Engineer: The target is an ATP synthase F1 complex delta/epsilon subunit N-terminal domain-containing protein from the Parcubacteria group: MLCKILSPKGIEFEGEAKSFNVKTRVGEITILDHHHPLMTILERGSGIIETASGEHREIPIQSGFLEVSPANKLTVLVQ

The starting nanobody, numbered sequentially along its chain, is: QVQLVESGGGLVQAGGSLRLSCAASGRGFIIIAMAWFRRAPGKEREFVAAIDLRDGRTYYTDSVKGRFTISRDHAKNTVSLQMNSLRPEDTAVYYCAASGLSDGTNELTVSWGQGTRVTVSA

Analyst: Every structure and effect described here comes from computational prediction, not measurement.

Engineer: Is binding diminished with glycine in place of Asn106, in the binder's CDR3 loop?

Analyst: Yes, predicted binding is diminished. Asn106 only grazes the target's Val26, and glycine makes no lasting contact. Losing that touch, or loosening the loop, may be the cost. The starting sequence remains the working design.

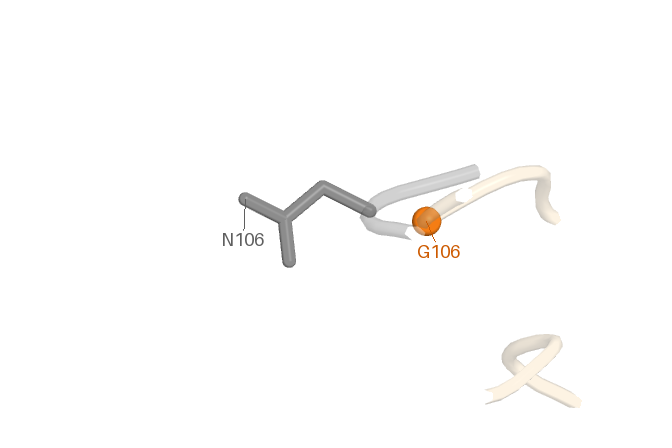
Glycine (orange) in place of Asn106 (gray), with no target residue, otherwise shown in blue, near enough to draw. Only one of the repeated predictions is pictured each time, with dashes for its possible hydrogen bonds; only those that persist from model to model count as bonds in the text.

Engineer: Does valine in place of Ile32 in CDR1, together with glycine in place of Asn106, strengthen or weaken the complex?

Analyst: It weakens the modelled complex. The shorter side chains lose contact with the target's Arg25 and Val26, and binder Val110 leaves target Leu38. Since the glycine is unfavorable alone, valine's part is unclear.

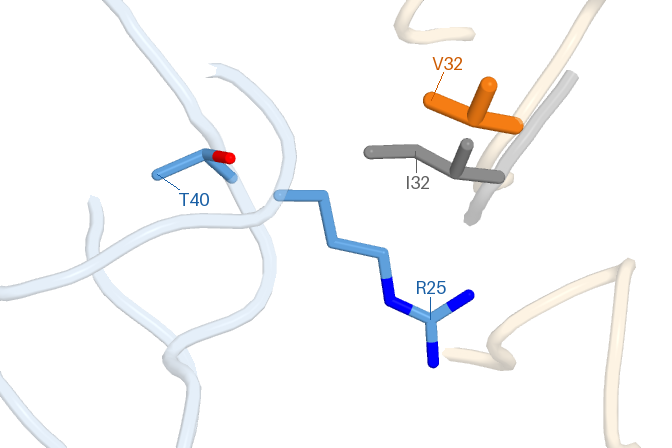
Valine in place of Ile32, with target Arg25 and Thr40.

Engineer: Do valine in place of Asp52 in CDR2 and methionine in place of Val110 in CDR3 push affinity up or down?

Analyst: Far down, in the prediction. Asp52 originally rests against target Ile41, and Val110 against target Leu38 and Met39. The variant has no reliable placement on the target, so its contacts cannot explain the drop.

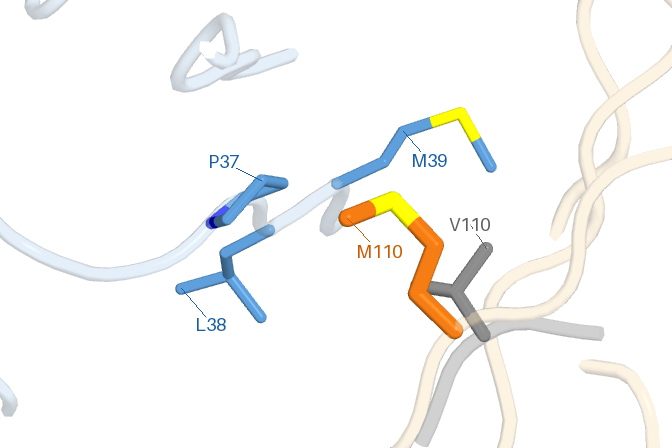
Methionine in place of Val110, with target Pro37, Leu38 and Met39.

Engineer: True or false: with threonine in place of Asp52 and lysine in place of Arg54, both in CDR2, binding is less tight than in the working design.

Analyst: True, it is predicted to be much less tight. Arg54 lies against target Arg25, despite their like charges, and forms a salt bridge with target Glu43. Lysine keeps the positive charge while threonine removes a negative one, perhaps upsetting the balance there, but no dependable pose shows this.

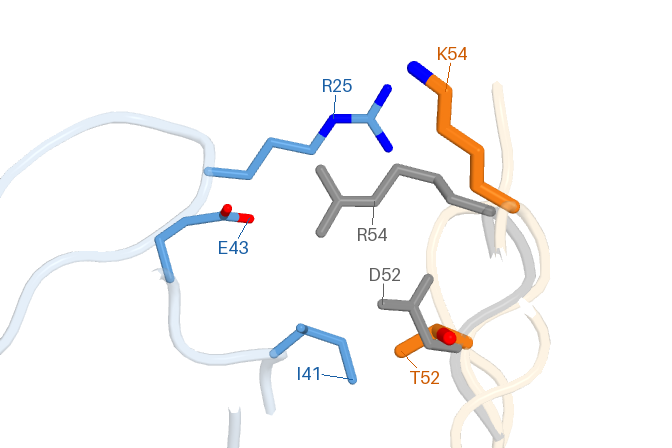
Threonine in place of Asp52 and lysine in place of Arg54, overlaid on the working design's pose, with target Arg25, Ile41 and Glu43.

Engineer: Is binding diminished with tryptophan in place of Asp52 and threonine in place of Arg57, also in CDR2?

Analyst: Yes, computed binding is greatly diminished. Tryptophan may crowd target Ile41, and threonine may be too short to keep Arg57's hydrogen bond to target Ser63. With the pose uncertain, both are inferences.

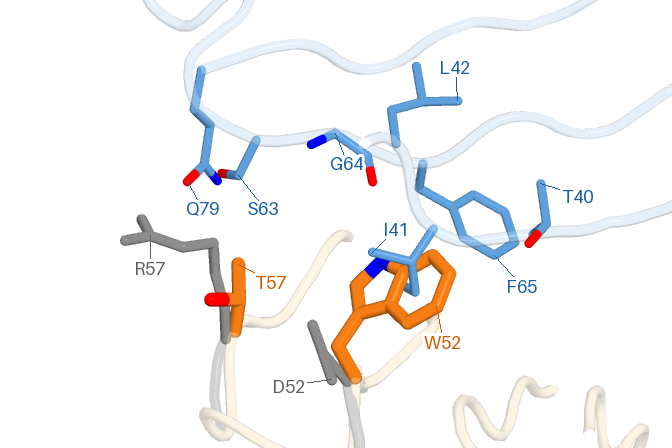
Tryptophan in place of Asp52 and threonine in place of Arg57, overlaid on the working design's pose, with target Ile41, Ser63, Phe65, Gln79 and neighbors.

Engineer: Does histidine in place of Ala97, at the base of CDR3, strengthen or weaken the complex?

Analyst: It weakens the predicted complex severely. Alanine's methyl group sits against target Met39, probably leaving too little room for a polar ring. No convincing bound arrangement emerges for the variant.

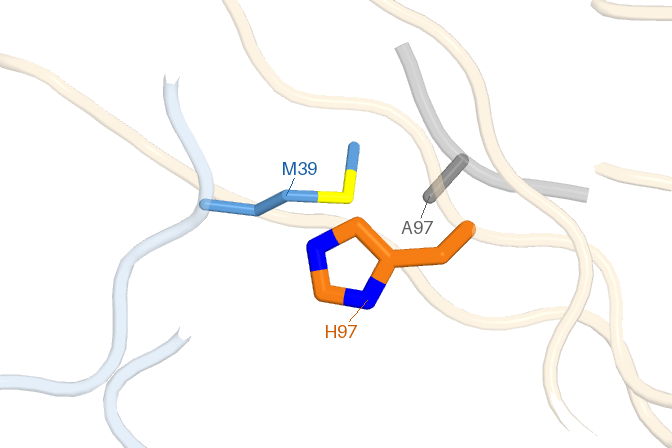
Histidine in place of Ala97, with target Met39.

Engineer: I'd welcome your opinion on whether valine in place of Ile32, plus lysine in place of Leu108 in CDR3, pushes affinity up or down.

Analyst: Expected affinity goes sharply down. Leu108 covers target Val26 and Thr40. Lysine keeps those contacts, reaches Leu38 and hydrogen bonds to Thr24 and Thr40, while valine only brushes target Arg25 and Ile41. Binder Arg45 gains a salt bridge to target Glu67, but binder Tyr59 loses its hydrogen bond to target Ser63. Placing a charge among nonpolar groups may cost more than the new bonds repay, though lysine is not tested alone.

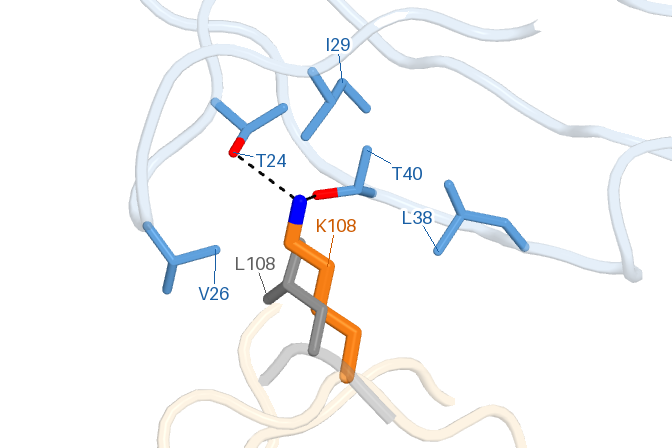
Lysine in place of Leu108, with target Thr24, Val26, Ile29, Leu38 and Thr40.

Engineer: True or false: leucine in place of Ile32 and serine in place of Ala35, both in CDR1, make binding less tight.

Analyst: True, and by a wide predicted margin. Ile32 meets target Arg25, and Ala35 meets target Met39. Leucine branches differently, and serine brings a hydroxyl to a greasy contact. Either could be responsible, as the variant cannot be placed with confidence.

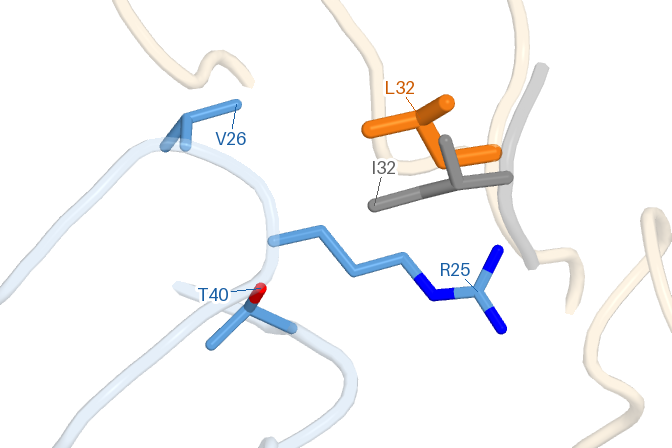
Leucine in place of Ile32, with target Arg25, Val26 and Thr40.

Engineer: Is binding diminished with glutamate in place of Asp52 and phenylalanine in place of Leu108?

Analyst: Yes, modelled binding is diminished. Glutamate stays on target Ile41 and gains a salt bridge to Arg25, but approaches the like charge of Glu43. Phenylalanine adds target Thr24 and Leu38 to leucine's contacts, and binder Asn106 settles against target Val26. Repulsion or bulk may outweigh these gains.

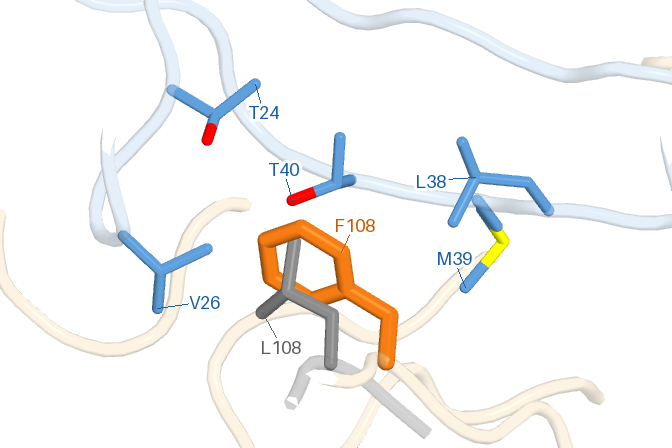
Phenylalanine in place of Leu108, with target Thr24, Val26, Leu38, Met39 and Thr40.

Engineer: Does methionine in place of Ser99, in CDR3, strengthen or weaken the complex?

Analyst: It weakens the computed complex greatly. Ser99 nestles against target Met39 and hydrogen bonds to its backbone. Methionine lacks the hydroxyl and needs more space, a likely reason no trustworthy pose appears.

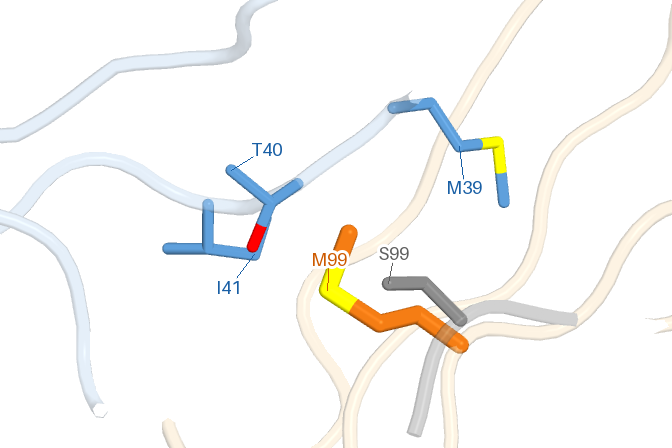
Methionine in place of Ser99, overlaid on the working design's pose, with target Met39, Thr40 and Ile41.

Engineer: Does leucine in place of Thr58, in CDR2, push affinity up or down?

Analyst: Down, by prediction. Thr58 skims target Gln79, whereas leucine's backbone forms a hydrogen bond to it. The contacts do not explain the loss.

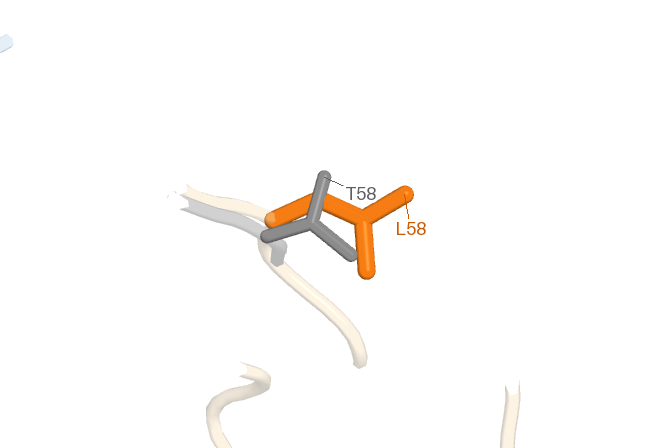
Leucine in place of Thr58, with no target residue near enough to draw.

Engineer: True or false: serine in place of Gly100 and tyrosine in place of Leu101, both in CDR3, make binding less tight.

Analyst: False; it is predicted to be tighter, and both changes enter the working design. Tyrosine lies on target Val26 as leucine does, position 100 has no persistent contact either way, and binder Tyr59 loses its hydrogen bond to target Ser63. The ring may cover Val26 better, or serine may steady the loop; their effects cannot be separated.

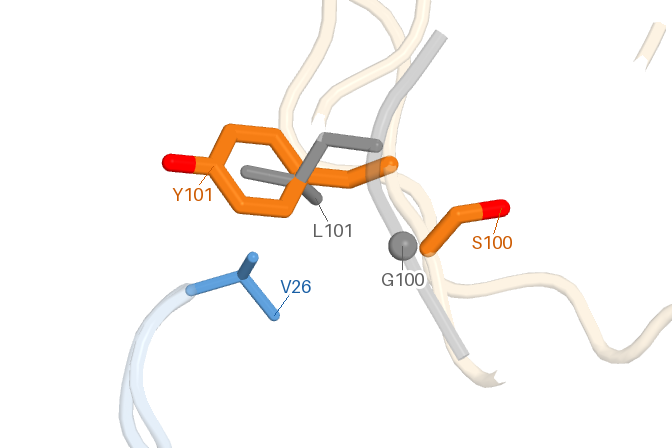
Serine in place of Gly100 and tyrosine in place of Leu101, with target Val26.

Engineer: Is binding diminished with valine in place of Ile32 and, in CDR3, glutamate in place of Asp103?

Analyst: No, predicted binding is enhanced, and the working design takes both. Valine keeps the contact with target Arg25, while neither acid at 103 steadily engages the target. In CDR2, Thr58 gains a backbone hydrogen bond to target Gln79, and Tyr59 regains its bond to target Ser63 as Arg57 loses its own. The benefit may be indirect and cannot be assigned to either change.

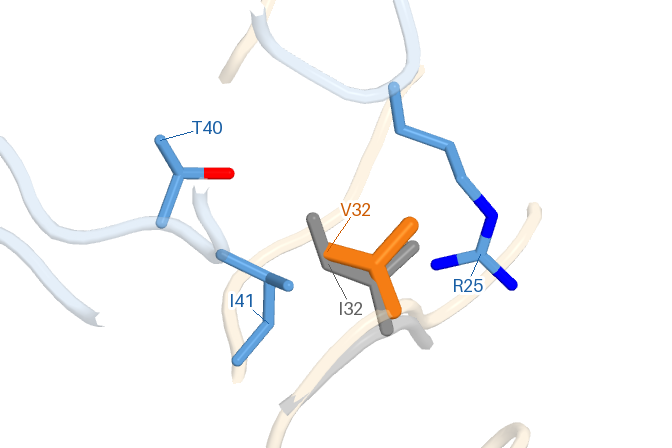
Valine in place of Ile32, with target Arg25, Thr40 and Ile41.

Engineer: Do tryptophan in place of Arg54 and glutamine in place of Val110 strengthen or weaken the complex?

Analyst: They weaken it in the model. Tryptophan still touches target Arg25 but gives up the salt bridge to Glu43. Glutamine retains target Leu38 and Met39 and adds a hydrogen bond to the Met39 backbone. Binder Thr58 and Tyr59 lose the bonds just gained, and Asn106 slips off target Val26. The missing salt bridge plausibly contributes.

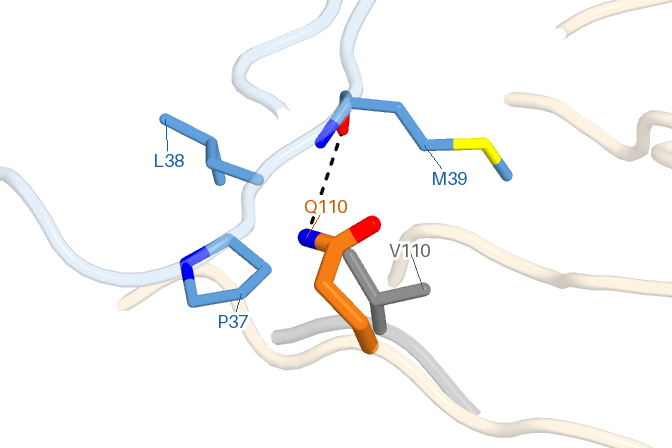
Glutamine in place of Val110, with target Pro37, Leu38 and Met39.

Engineer: In your opinion, does proline in place of Arg54 push affinity up or down?

Analyst: Computed affinity goes steeply down. Proline still meets target Arg25 but cannot pair with Glu43. Binder Val32 loses Arg25, and Arg57 and Thr58 lose hydrogen bonds to target Gln79. A new salt bridge from binder Asp55 to Arg25, and contact between binder Tyr59 and target Ile41, do not compensate. The lost charge pair probably matters, and proline may also distort the loop.

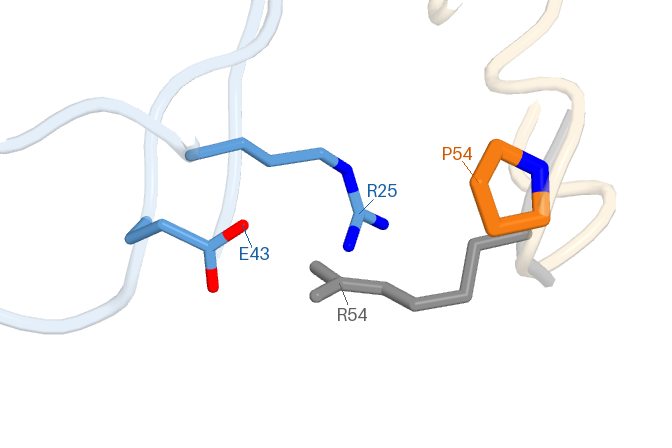
Proline in place of Arg54, with target Arg25 and Glu43.

Engineer: True or false: glycine in place of Asn106 makes the current working design bind less tightly.

Analyst: True, far less tightly in the prediction. Asn106 now sits snugly against target Val26, and glycine gives that up. The fuller contact may explain why this change costs more here than in the starting sequence.

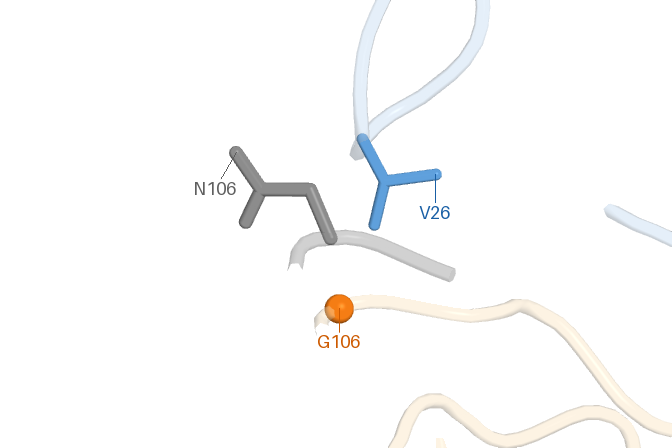
Glycine in place of Asn106, with target Val26.

Engineer: Is binding diminished with threonine in place of Val110?

Analyst: No, it is predicted to be enhanced, so threonine is kept. It loses valine's contact with target Leu38 but stays on Met39 and hydrogen bonds to its backbone. Binder Tyr59, Ser99 and Leu108 gain contacts with target Ile41, Thr40 and Thr24, respectively, while binder Arg57 loses its bond to Gln79 and Ala97 its contact with Met39. A hydroxyl on a valine-sized side chain seems to suit this strand.

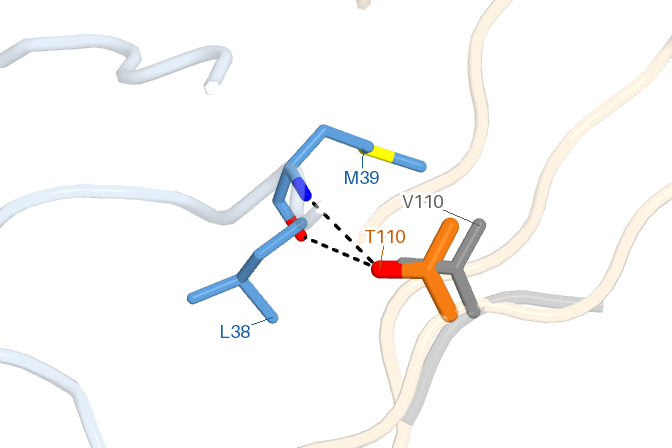
Threonine in place of Val110, with target Leu38 and Met39.

Engineer: Which design is best overall?

Analyst: The one carrying Val32, Ser100, Tyr101, Glu103 and Thr110, with a confidently modelled interface and far better predicted binding than the start: QVQLVESGGGLVQAGGSLRLSCAASGRGFIIVAMAWFRRAPGKEREFVAAIDLRDGRTYYTDSVKGRFTISRDHAKNTVSLQMNSLRPEDTAVYYCAASSYSEGTNELTTSWGQGTRVTVSA

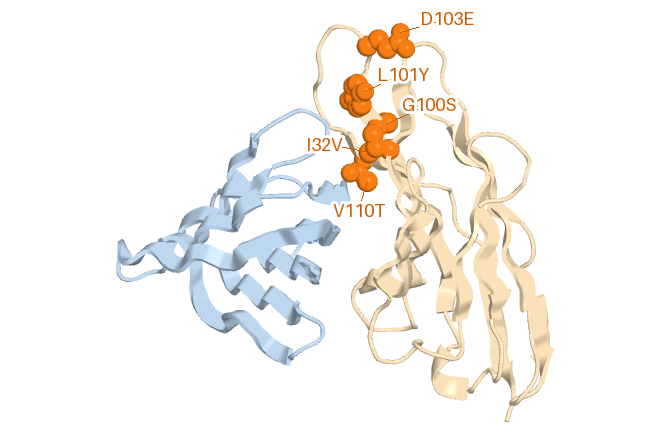
The whole final complex, with the target pale blue, the binder pale orange and side chains differing from the start as orange spheres.

Engineer: What does this target want from a binder?

Analyst: The predictions favor nonpolar cover for its strands: framework Phe37 on target Met39, and Phe47 and Tyr59 on target Phe65 and Leu77. Around Met39 they favor small binder residues, Ala35 and Ala97, with Ser99 and Thr110 hydrogen bonding to its backbone. Target Val26 is covered by binder Tyr101, Asn106 and Leu108, while binder Asp52 and Arg54 pair with target Arg25 and Glu43.

They disfavor bulk at binder positions 97 and 99, proline at 54, leucine at 58 and glycine at 106. Replacing Asp52 or Leu108 also fares poorly, though only combined changes support that. Extra contacts alone do not ensure better predicted binding; size and charge appear to matter too.